Mutating a minibinder against phosphopentomutase

The binder covered a mostly nonpolar surface of a phosphopentomutase from the Terrabacteria group: a strand near the N-terminus, the helices beside it, and a second strand further along the chain. The binder, 80 residues long, had three strands and two helices.

Target sequence: MTEHVFTRYKRILAIALDSIGIGQAPDAARFDDLGADTLGHIGEFLDGGLHVPNMARLGLGNIRPDNPIAGVPATQSPVGCFGKMTITSHGNDSLDGHWEMMCLPVRFEMATFPDGFPQWIVDGLEAFSGRRVIVNRPYSGTEVIRDYGEHQMRTGDLILYTSGDSVLQIAAHEDVIPVDELYRICAYARTLINGPEVVMGRVIARPYVGPDRDHFVRTSNRHDYGLEPIEKNRTRSSA

Starting binder: GIRVELIILKSKGNLLSKIKVLDKALEIVEKEEKLGIMILIIFGLRKIKSDSQARRVLRELVKFALENPEKSKYFLFFSQ

The predicted pose of the binder on its target:
């Protein structure tokens, strides 16, 4: 977990706005002197309020539901973590801070698996289905049934594969793994990759028929299980 | 490792313009996921009297974000 996170982020930009000017121009003086509620006062000052649509989408309007910033609406689907900080200064070099965080951490990074799905996903599929999982790597959908379909017909093993896209695919011969069973397996697979550890865009049920590798044909019984919108919640914590 | 940038945007001159530029920059970072950028923003630091104190607050926010990296790549705080 920790090593994976460090690999993903290259840079952190930590930005303080309104961290207090002492010398002031006339218009800037009004905003500087407001200090504690600069964004709220800017919103009151501007006709039509403060227009910052990207910050609003991230959750800026959700921080103060009881004292909203004019022009910055709350959203039911914030994409950032947001919160309040109470700071007590004990002198120039000493600060105490208390955090109230209303966080809906939403991870929209969709996973891809160029080296195959992690073992816990494979284990989950095997436990749910009672079938062994084979392949488990990027593969062409037409080539995977050509190369492994006859094995599946002998064993009942599930053909799990992916691509360069965020997708989990299971190919199954309709005479060996009934289509309804494949749909149940794929619906379960969808639950494994809804987060928080892994979020993937699609699960695809990929049925096929035919007697041998030269005659396998994918059928119209394909079914896609897309990622449903993530429900948002508010939580509070001290920091 | 991770490069940490501590940025203090002063209220002197063009504060509204700076806020709007930052808002537009958030859109760019959101769309360019391969940049590997995490952004933390704090508003309204009313009890802070020096750049040194502001940087201490920012370091605490960075520490918090690094302890909670799965929560989001965007953290917004409002000081009271």
């Amino acid at each position: 977990m920790t090593e994976h996170v460090f690999t993903r982020y290259k840079r952190i930009l930590a930005i303080a706005l309104d961290s207090i000017g002492i010398g002031q121009a006339p218009d800037a003086a009004r905003f500087d002197d407001l200090g504690a509620d600069t964004l709220g006062h800017i919103g009151e000052f501007l006709d039509g309020g403060l227009h910052v649509p990207n910050m609003a989408r991230l959750g800026l309007g959700n921080i103060r539901p009881d004292n909203p910033i004019a022009g910055v609406p709350a959203t039911q689907s914030p994409v950032g973590c947001f919160g309040k900080m109470t700071i007590t200064s004990h002198g120039n070099d000493s600060l105490d801070g208390h955090w109230e965080m209303m966080c809906l951490p939403v991870r929209f990074e969709m996973a891809t698996f160029p080296d195959g799905f992690p073992q816990w996903i494979v284990d989950g599929l095997e436990a749910f289905s009672g079938r062994r999982v084979i392949v488990n790597r990027p593969y062409s959908g037409t080539e995977v049934i050509r190369d492994y379909g006859e094995h599946q017909m002998r064993t009942g093993d599930l053909i799990l594969y992916t691509s360069g896209d965020s997708v989990l695919q299971i190919a199954a011969h309709e005479d060996v793994i009934p289509v309804d069973e494949l749909y149940r397996i794929c619906a379960y697979a969808r639950t494994l990759i809804n987060g928080p550890e892994v979020v993937m865009g699609r699960v695809i049920a990929r049925p096929y028929v035919g007697p041998d590798r030269d005659h396998f044909v994918r059928t119209s019984n394909r079914h896609d299980y897309g990622l449903e919108p993530i429900e948002k919640n508010r939580t509070r914590s001290s920091a | 490792g991770i490069r940490v940038e501590l940025i203090i945007l002063k209220s002197k001159g063009n504060l509204l313009s700076k806020i709007k530029v930052l808002d537009k920059a958030l859109e760019i970072v959101e769309k360019e996921e391969k940049l590997g950028i995490m952004i933390l923003i704090i508003f309204g630091l009313r009890k802070i009297k020096s750049d040194s104190q502001a940087r201490r607050v920012l370091r605490e926010l960075v520490k918090f974000a690094l302890e909670n990296p799965e929560k989001s790549k965007y953290f917004l705080f409002f000081s009271q």

All structures and binding outcomes here were computed, and none was measured in an experiment. Each step mutated the baseline, meaning the best design up to that point. Mutated residues are always the binder's, and the residues they touch are the target's.

Step 1 made I2->V in the first strand, where the isoleucine lay against the target's F6, Y9, R11 and I12. The mutation was predicted to be harmless, and the starting design stayed the baseline. The smaller valine kept R11 and I12 but lost the aromatic residues, which suggested that those contacts contributed little.

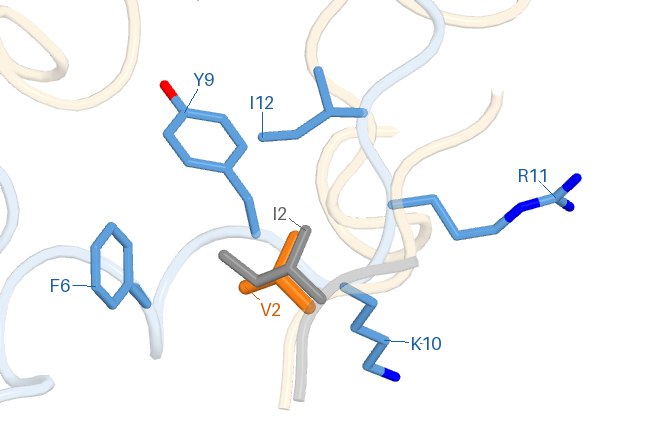
I2->V near target F6, Y9, R11 and I12, with the old side chain gray, the new one orange and target residues blue. Each close-up shows one of several predicted models, with close polar atoms joined by dashes; the text follows the consensus of the predictions, so the two can differ.

Step 2 tried F64->D in the second helix, replacing a ring that rested on target M101. This was predicted to be neutral and was not kept. The aspartate hydrogen-bonded to W99 and formed a salt bridge with R236, so polar contacts may have roughly repaid the lost nonpolar one.

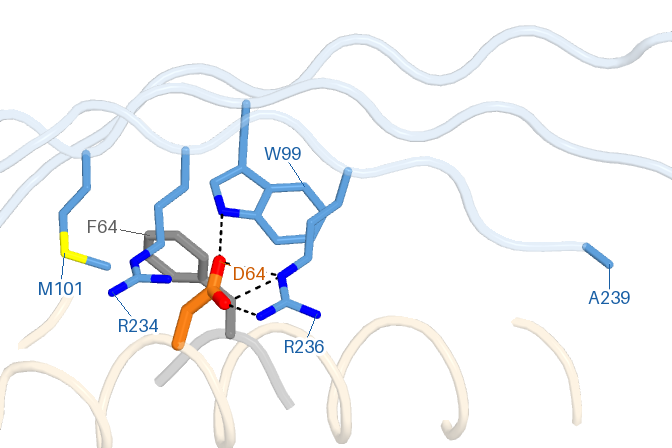
F64->D with target W99, M101 and R236.

Step 3 combined D23->E/K71->A. In the first helix, D23 touched target V52 and hydrogen-bonded to N54 and to the backbone of N54 and M55. The loop residue K71 lay against C81, M101 and C103. The pair was predicted to be severely harmful and was discarded. No reliable bound arrangement emerged, leaving no new contacts to inspect. Glutamate's extra methylene may have spoiled the hydrogen-bond geometry, but the loss of the lysine could not be ruled out as the cause.

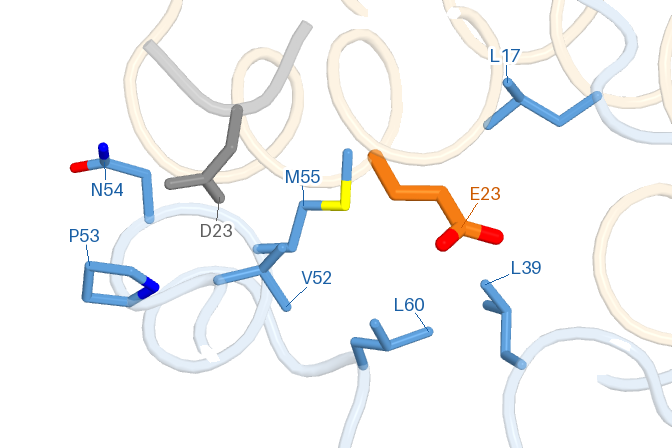
D23->E laid onto the earlier design's pose, near target V52, N54 and M55.

Step 4 changed a loop with P69->S/E70->G. The proline touched target V5, and the glutamate only grazed R107. The prediction was that both together were harmless, and the baseline stood. Serine brushed Y9 and glycine found no lasting partner, so these positions appeared peripheral.

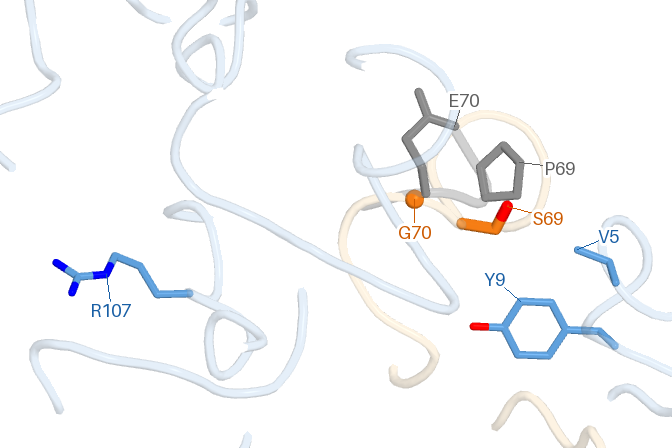
P69->S/E70->G with target V5, Y9 and R107.

Step 5 was K10->R/F78->K. The binder's K10, in a loop, had no consistent contact, while F78 in the third strand lay on target I63 and R64 and shared backbone hydrogen bonds with G83 and M85. Predicted to be neutral, the pair was set aside. The arginine just reached I20, and K78 retained the phenylalanine's contacts, probably because a lysine's methylenes can pack and strand pairing relies on the backbone.

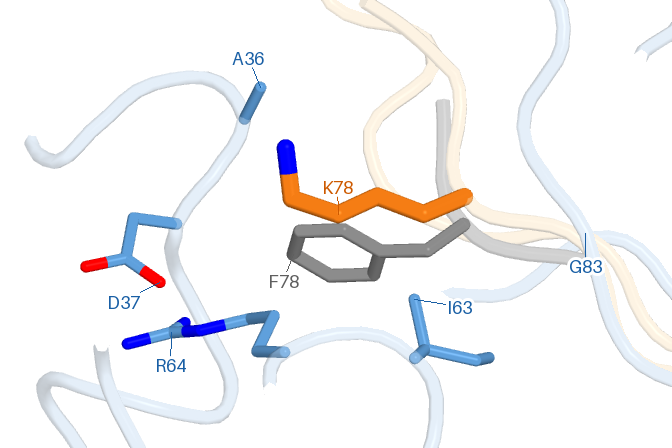
F78->K with target I63, R64 and G83.

Step 6 introduced I2->E at the isoleucine touching target F6, Y9, R11 and I12. It was predicted to be harmless and left the baseline unchanged. Glutamate only skimmed Y9 and K10. With both valine and glutamate tolerated, side-chain packing here seemed dispensable.

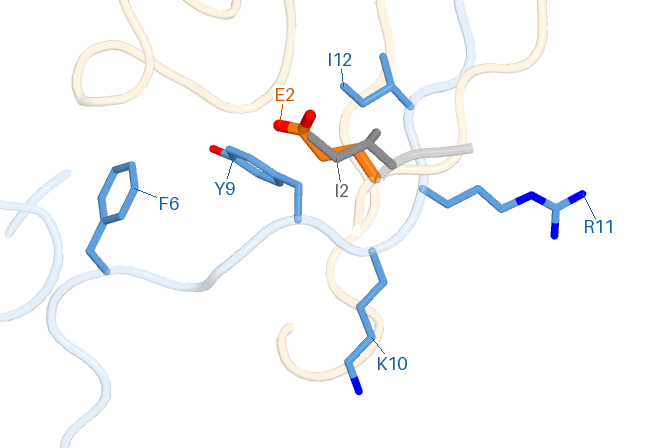
I2->E with target F6, Y9, K10, R11 and I12.

Step 7 made L26->D in the first helix, where the leucine sat against target M55 and L58. The mutation was predicted to be helpful, and this design became the baseline. The binder shifted, and D26 touched V52 and hydrogen-bonded to N54 and to the backbone of N54 and M55, the role D23 had played at the start. These target residues lie near the beginning of a helix, where free backbone NH groups suit a short carboxylate. Moving that anchor about one turn along the binder's helix may have seated the rest better: binder L15 now reached target F45 and binder I7 reached L13, although binder I2 lost several contacts.

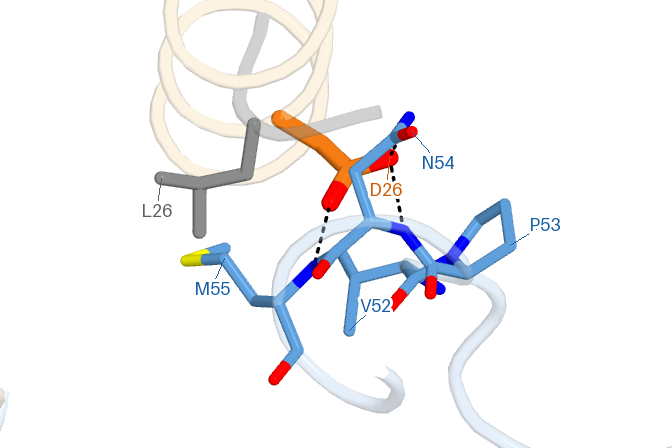
L26->D with target V52, N54 and M55, the old binder laid onto the new pose.

Step 8 paired L9->I/S11->L. L9, in the first strand, contacted target I15 and L17 and made backbone hydrogen bonds with A16 and D18, while S11 in the next loop lightly touched D18. The result was predicted to be harmful, so the L26->D design remained the baseline. I9 kept the backbone bonds and L17 but lost I15, and the new leucine leaned on I20. Branching nearer the backbone may have fitted position 9 poorly, or leucine may have crowded the loop; the two effects were not separated.

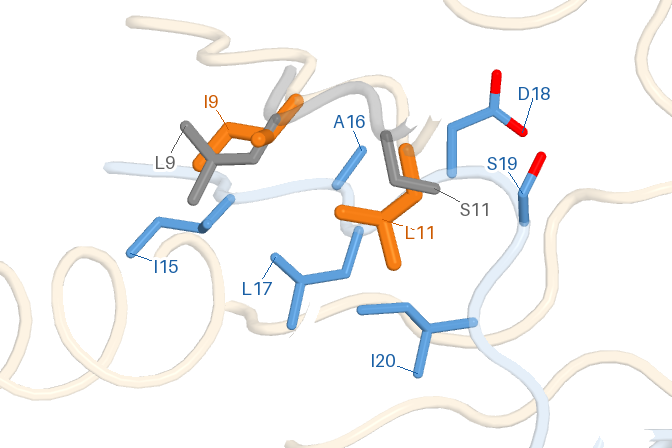
L9->I/S11->L with target I15 through I20.

Step 9 tested I42->L/E67->K. In the second strand, I42 touched target A16 and paired with the backbone of I15 and L17; E67 in the second helix had no regular partner. The two were predicted to be harmless and were not adopted. Leucine reproduced the isoleucine's contacts and lysine stayed clear of the target, consistent with the unchanged outcome.

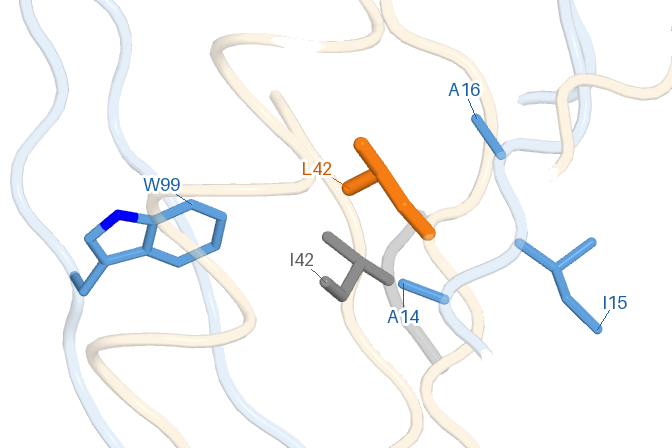
I42->L with target A14, I15, A16 and W99.

Step 10 applied L15->I/M38->D. L15 in the first helix rested on target I42 and F45. M38, in the loop before the second strand, touched Y9 and I12 and paired with the backbone of L13. This combination was predicted to be helpful and was carried forward as the baseline. The pose moved again. Isoleucine kept the leucine's partners, while D38 formed a salt bridge with R8, lay against K10 and R11, and hydrogen-bonded to the backbone of R11. The binder's second strand slid along the target, so that F43 now paired with I15 and L17. An acid plausibly suited this basic stretch better than methionine, although neither mutation was tried alone.

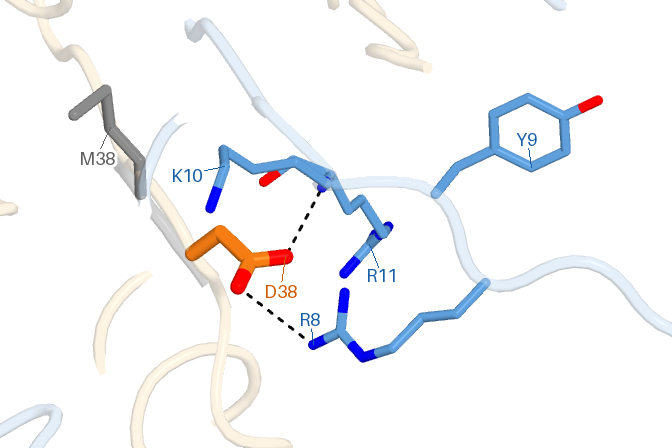
M38->D with target R8, Y9, K10 and R11, the old binder laid onto the new pose.

Step 11 used I7->V in the first strand, where I7 touched target L13 and shared backbone hydrogen bonds with A14 and A16. The swap was predicted to be neutral and was not retained. Valine lost L13 but preserved the strand pairing, apparently the more important part.

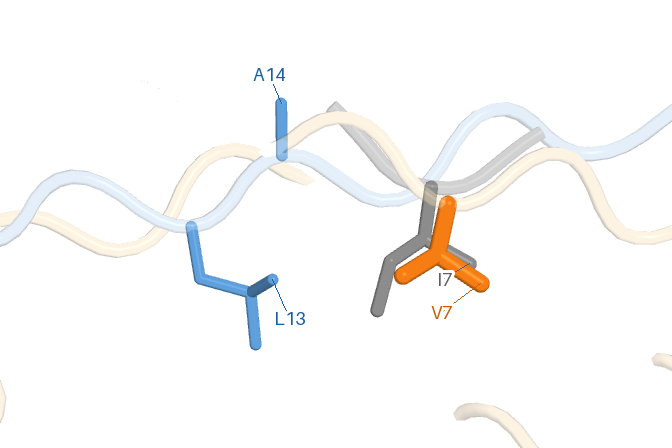
I7->V with target L13 and A14.

Step 12 brought V21->I/E32->Q to the first helix. V21 touched target L17, and E32 lay on L13 with a salt bridge to R11. These mutations were predicted to be harmless, with the baseline staying put. Isoleucine added a contact with I20, and glutamine kept L13 without the salt bridge. Either both effects were small or they cancelled.

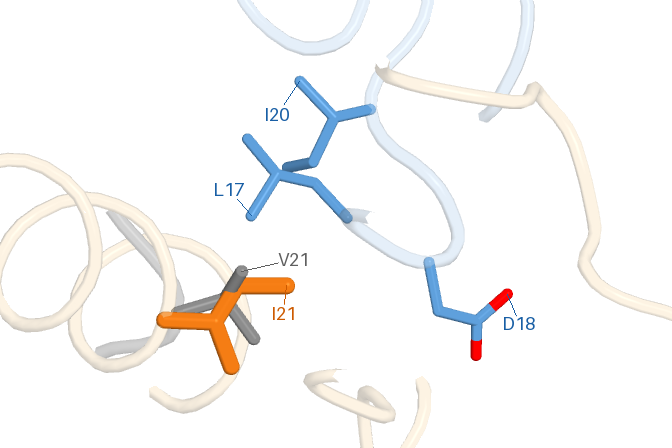
V21->I with target L17, D18 and I20.

Step 13 was L45->F/L66->F. L45 in the second strand made backbone hydrogen bonds with target L17, S19 and I20, and L66 in the second helix grazed I12. The pair was predicted to be neutral and was left behind. The binder's F45 kept those bonds and reached I87, while F66 settled on I12. The contacts did not explain why this added packing brought no gain.

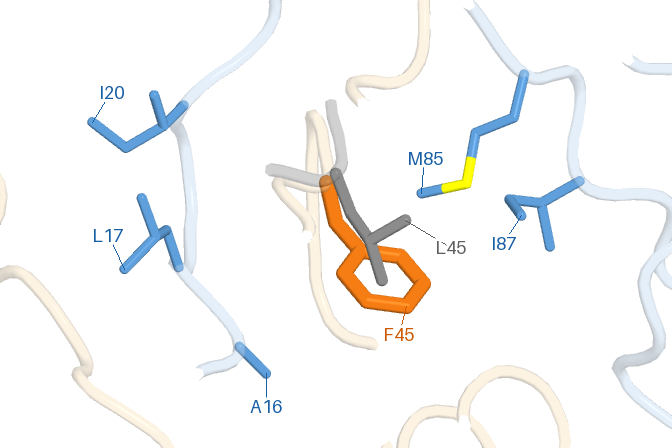
L45->F with target L17, I20, M85 and I87.

Step 14 made K18->I in the first helix, where the lysine lay along target S19, I20 and T38. It proved harmless in the prediction and was not kept. Isoleucine held all of these and added target I42, suggesting that the lysine's hydrocarbon stem already did the useful work.

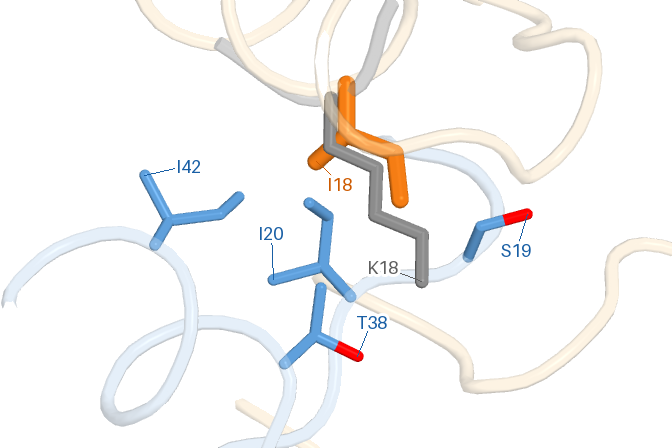
K18->I with target S19, I20, T38 and I42.

Step 15 tried I48->M at a loop residue that touched target A16 and D18 and hydrogen-bonded to D18 through its backbone. The effect was predicted to be neutral, and the baseline held. Methionine kept the packing but not the hydrogen bond, which therefore seemed of minor value.

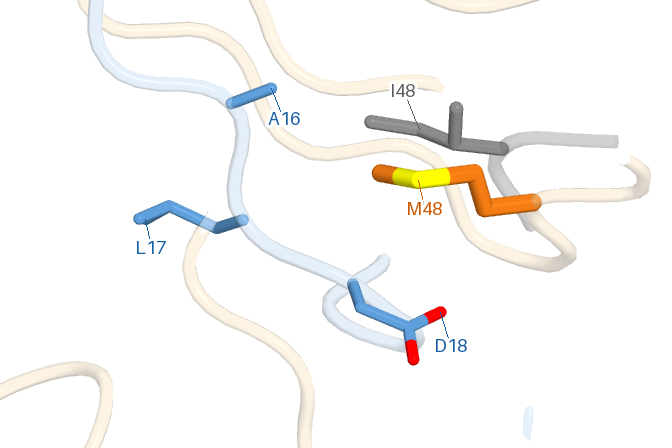
I48->M with target A16, L17 and D18.

Step 16 introduced F43->I in the second strand. F43 lay on target I15 and A16 and paired with the backbone of I15 and L17. The mutation was predicted to be harmless and was not adopted. Isoleucine gave up the packing on I15 but maintained the pairing, while binder V4 gained backbone bonds with target I230 and K232. The ring appeared unnecessary, though the distant gains may have masked a cost.

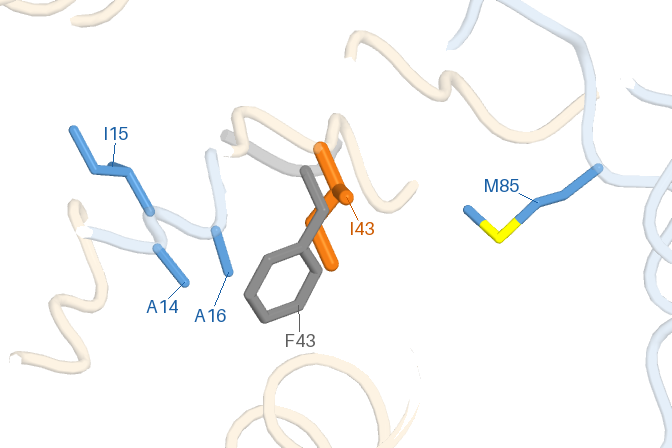
F43->I with target A14, I15, A16 and M85.

Step 17 made I48->K, replacing the isoleucine that rested on target A16 and D18. This was predicted to be neutral, leaving the baseline in place. Lysine only brushed D18 and S19 and formed no salt bridge. Together with the methionine result, this suggested that little depended on this side chain.

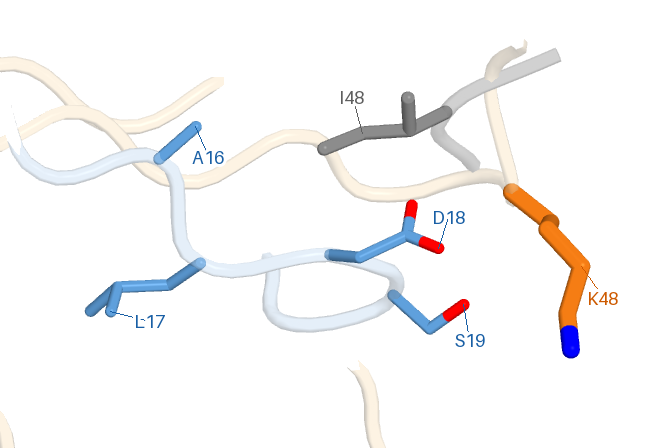
I48->K with target A16, D18 and S19.

The best design overall came from step 10 and carried L15->I/L26->D/M38->D. It was predicted to bind far better than the starting design, with a confidently modelled interface.

Final binder: GIRVELIILKSKGNILSKIKVLDKADEIVEKEEKLGIDILIIFGLRKIKSDSQARRVLRELVKFALENPEKSKYFLFFSQ

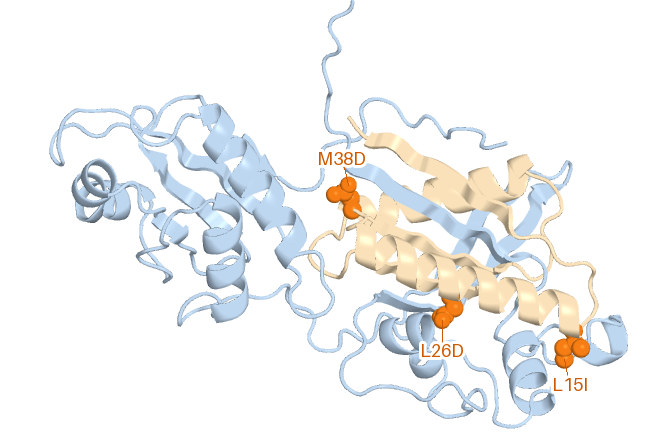
The final complex, target pale blue and binder pale orange, with side chains that differ from the start as orange spheres.

For this target, the predictions favored a frame of backbone hydrogen bonds. The binder's first and second strands paired with the target's K10 to I20 stretch, and its third strand with C81 to M85. Nonpolar side chains filled in around them: binder L9 against target I15 and L17, binder I15, I19 and L22 against the helix bearing I42 and F45, and binder L76 and F78 against a patch including L60. Many strand positions accepted substitutions as long as the pairing survived.

The predicted gains came with aspartates facing complementary polar sites. The clearest was binder position 26, at the backbone of target N54 and M55. The other was position 38, beside target R8, K10 and R11, although it arrived together with L15->I. Extra hydrophobic contact at binder positions 18, 21, 45 and 66 earned nothing, and positions 2 and 48 tolerated charged and nonpolar residues alike. The predictions argued against D23->E/K71->A, which lengthened the aspartate then anchoring N54 and M55, and against L9->I/S11->L beside target I15 to I20, though in each pair either mutation could have been responsible.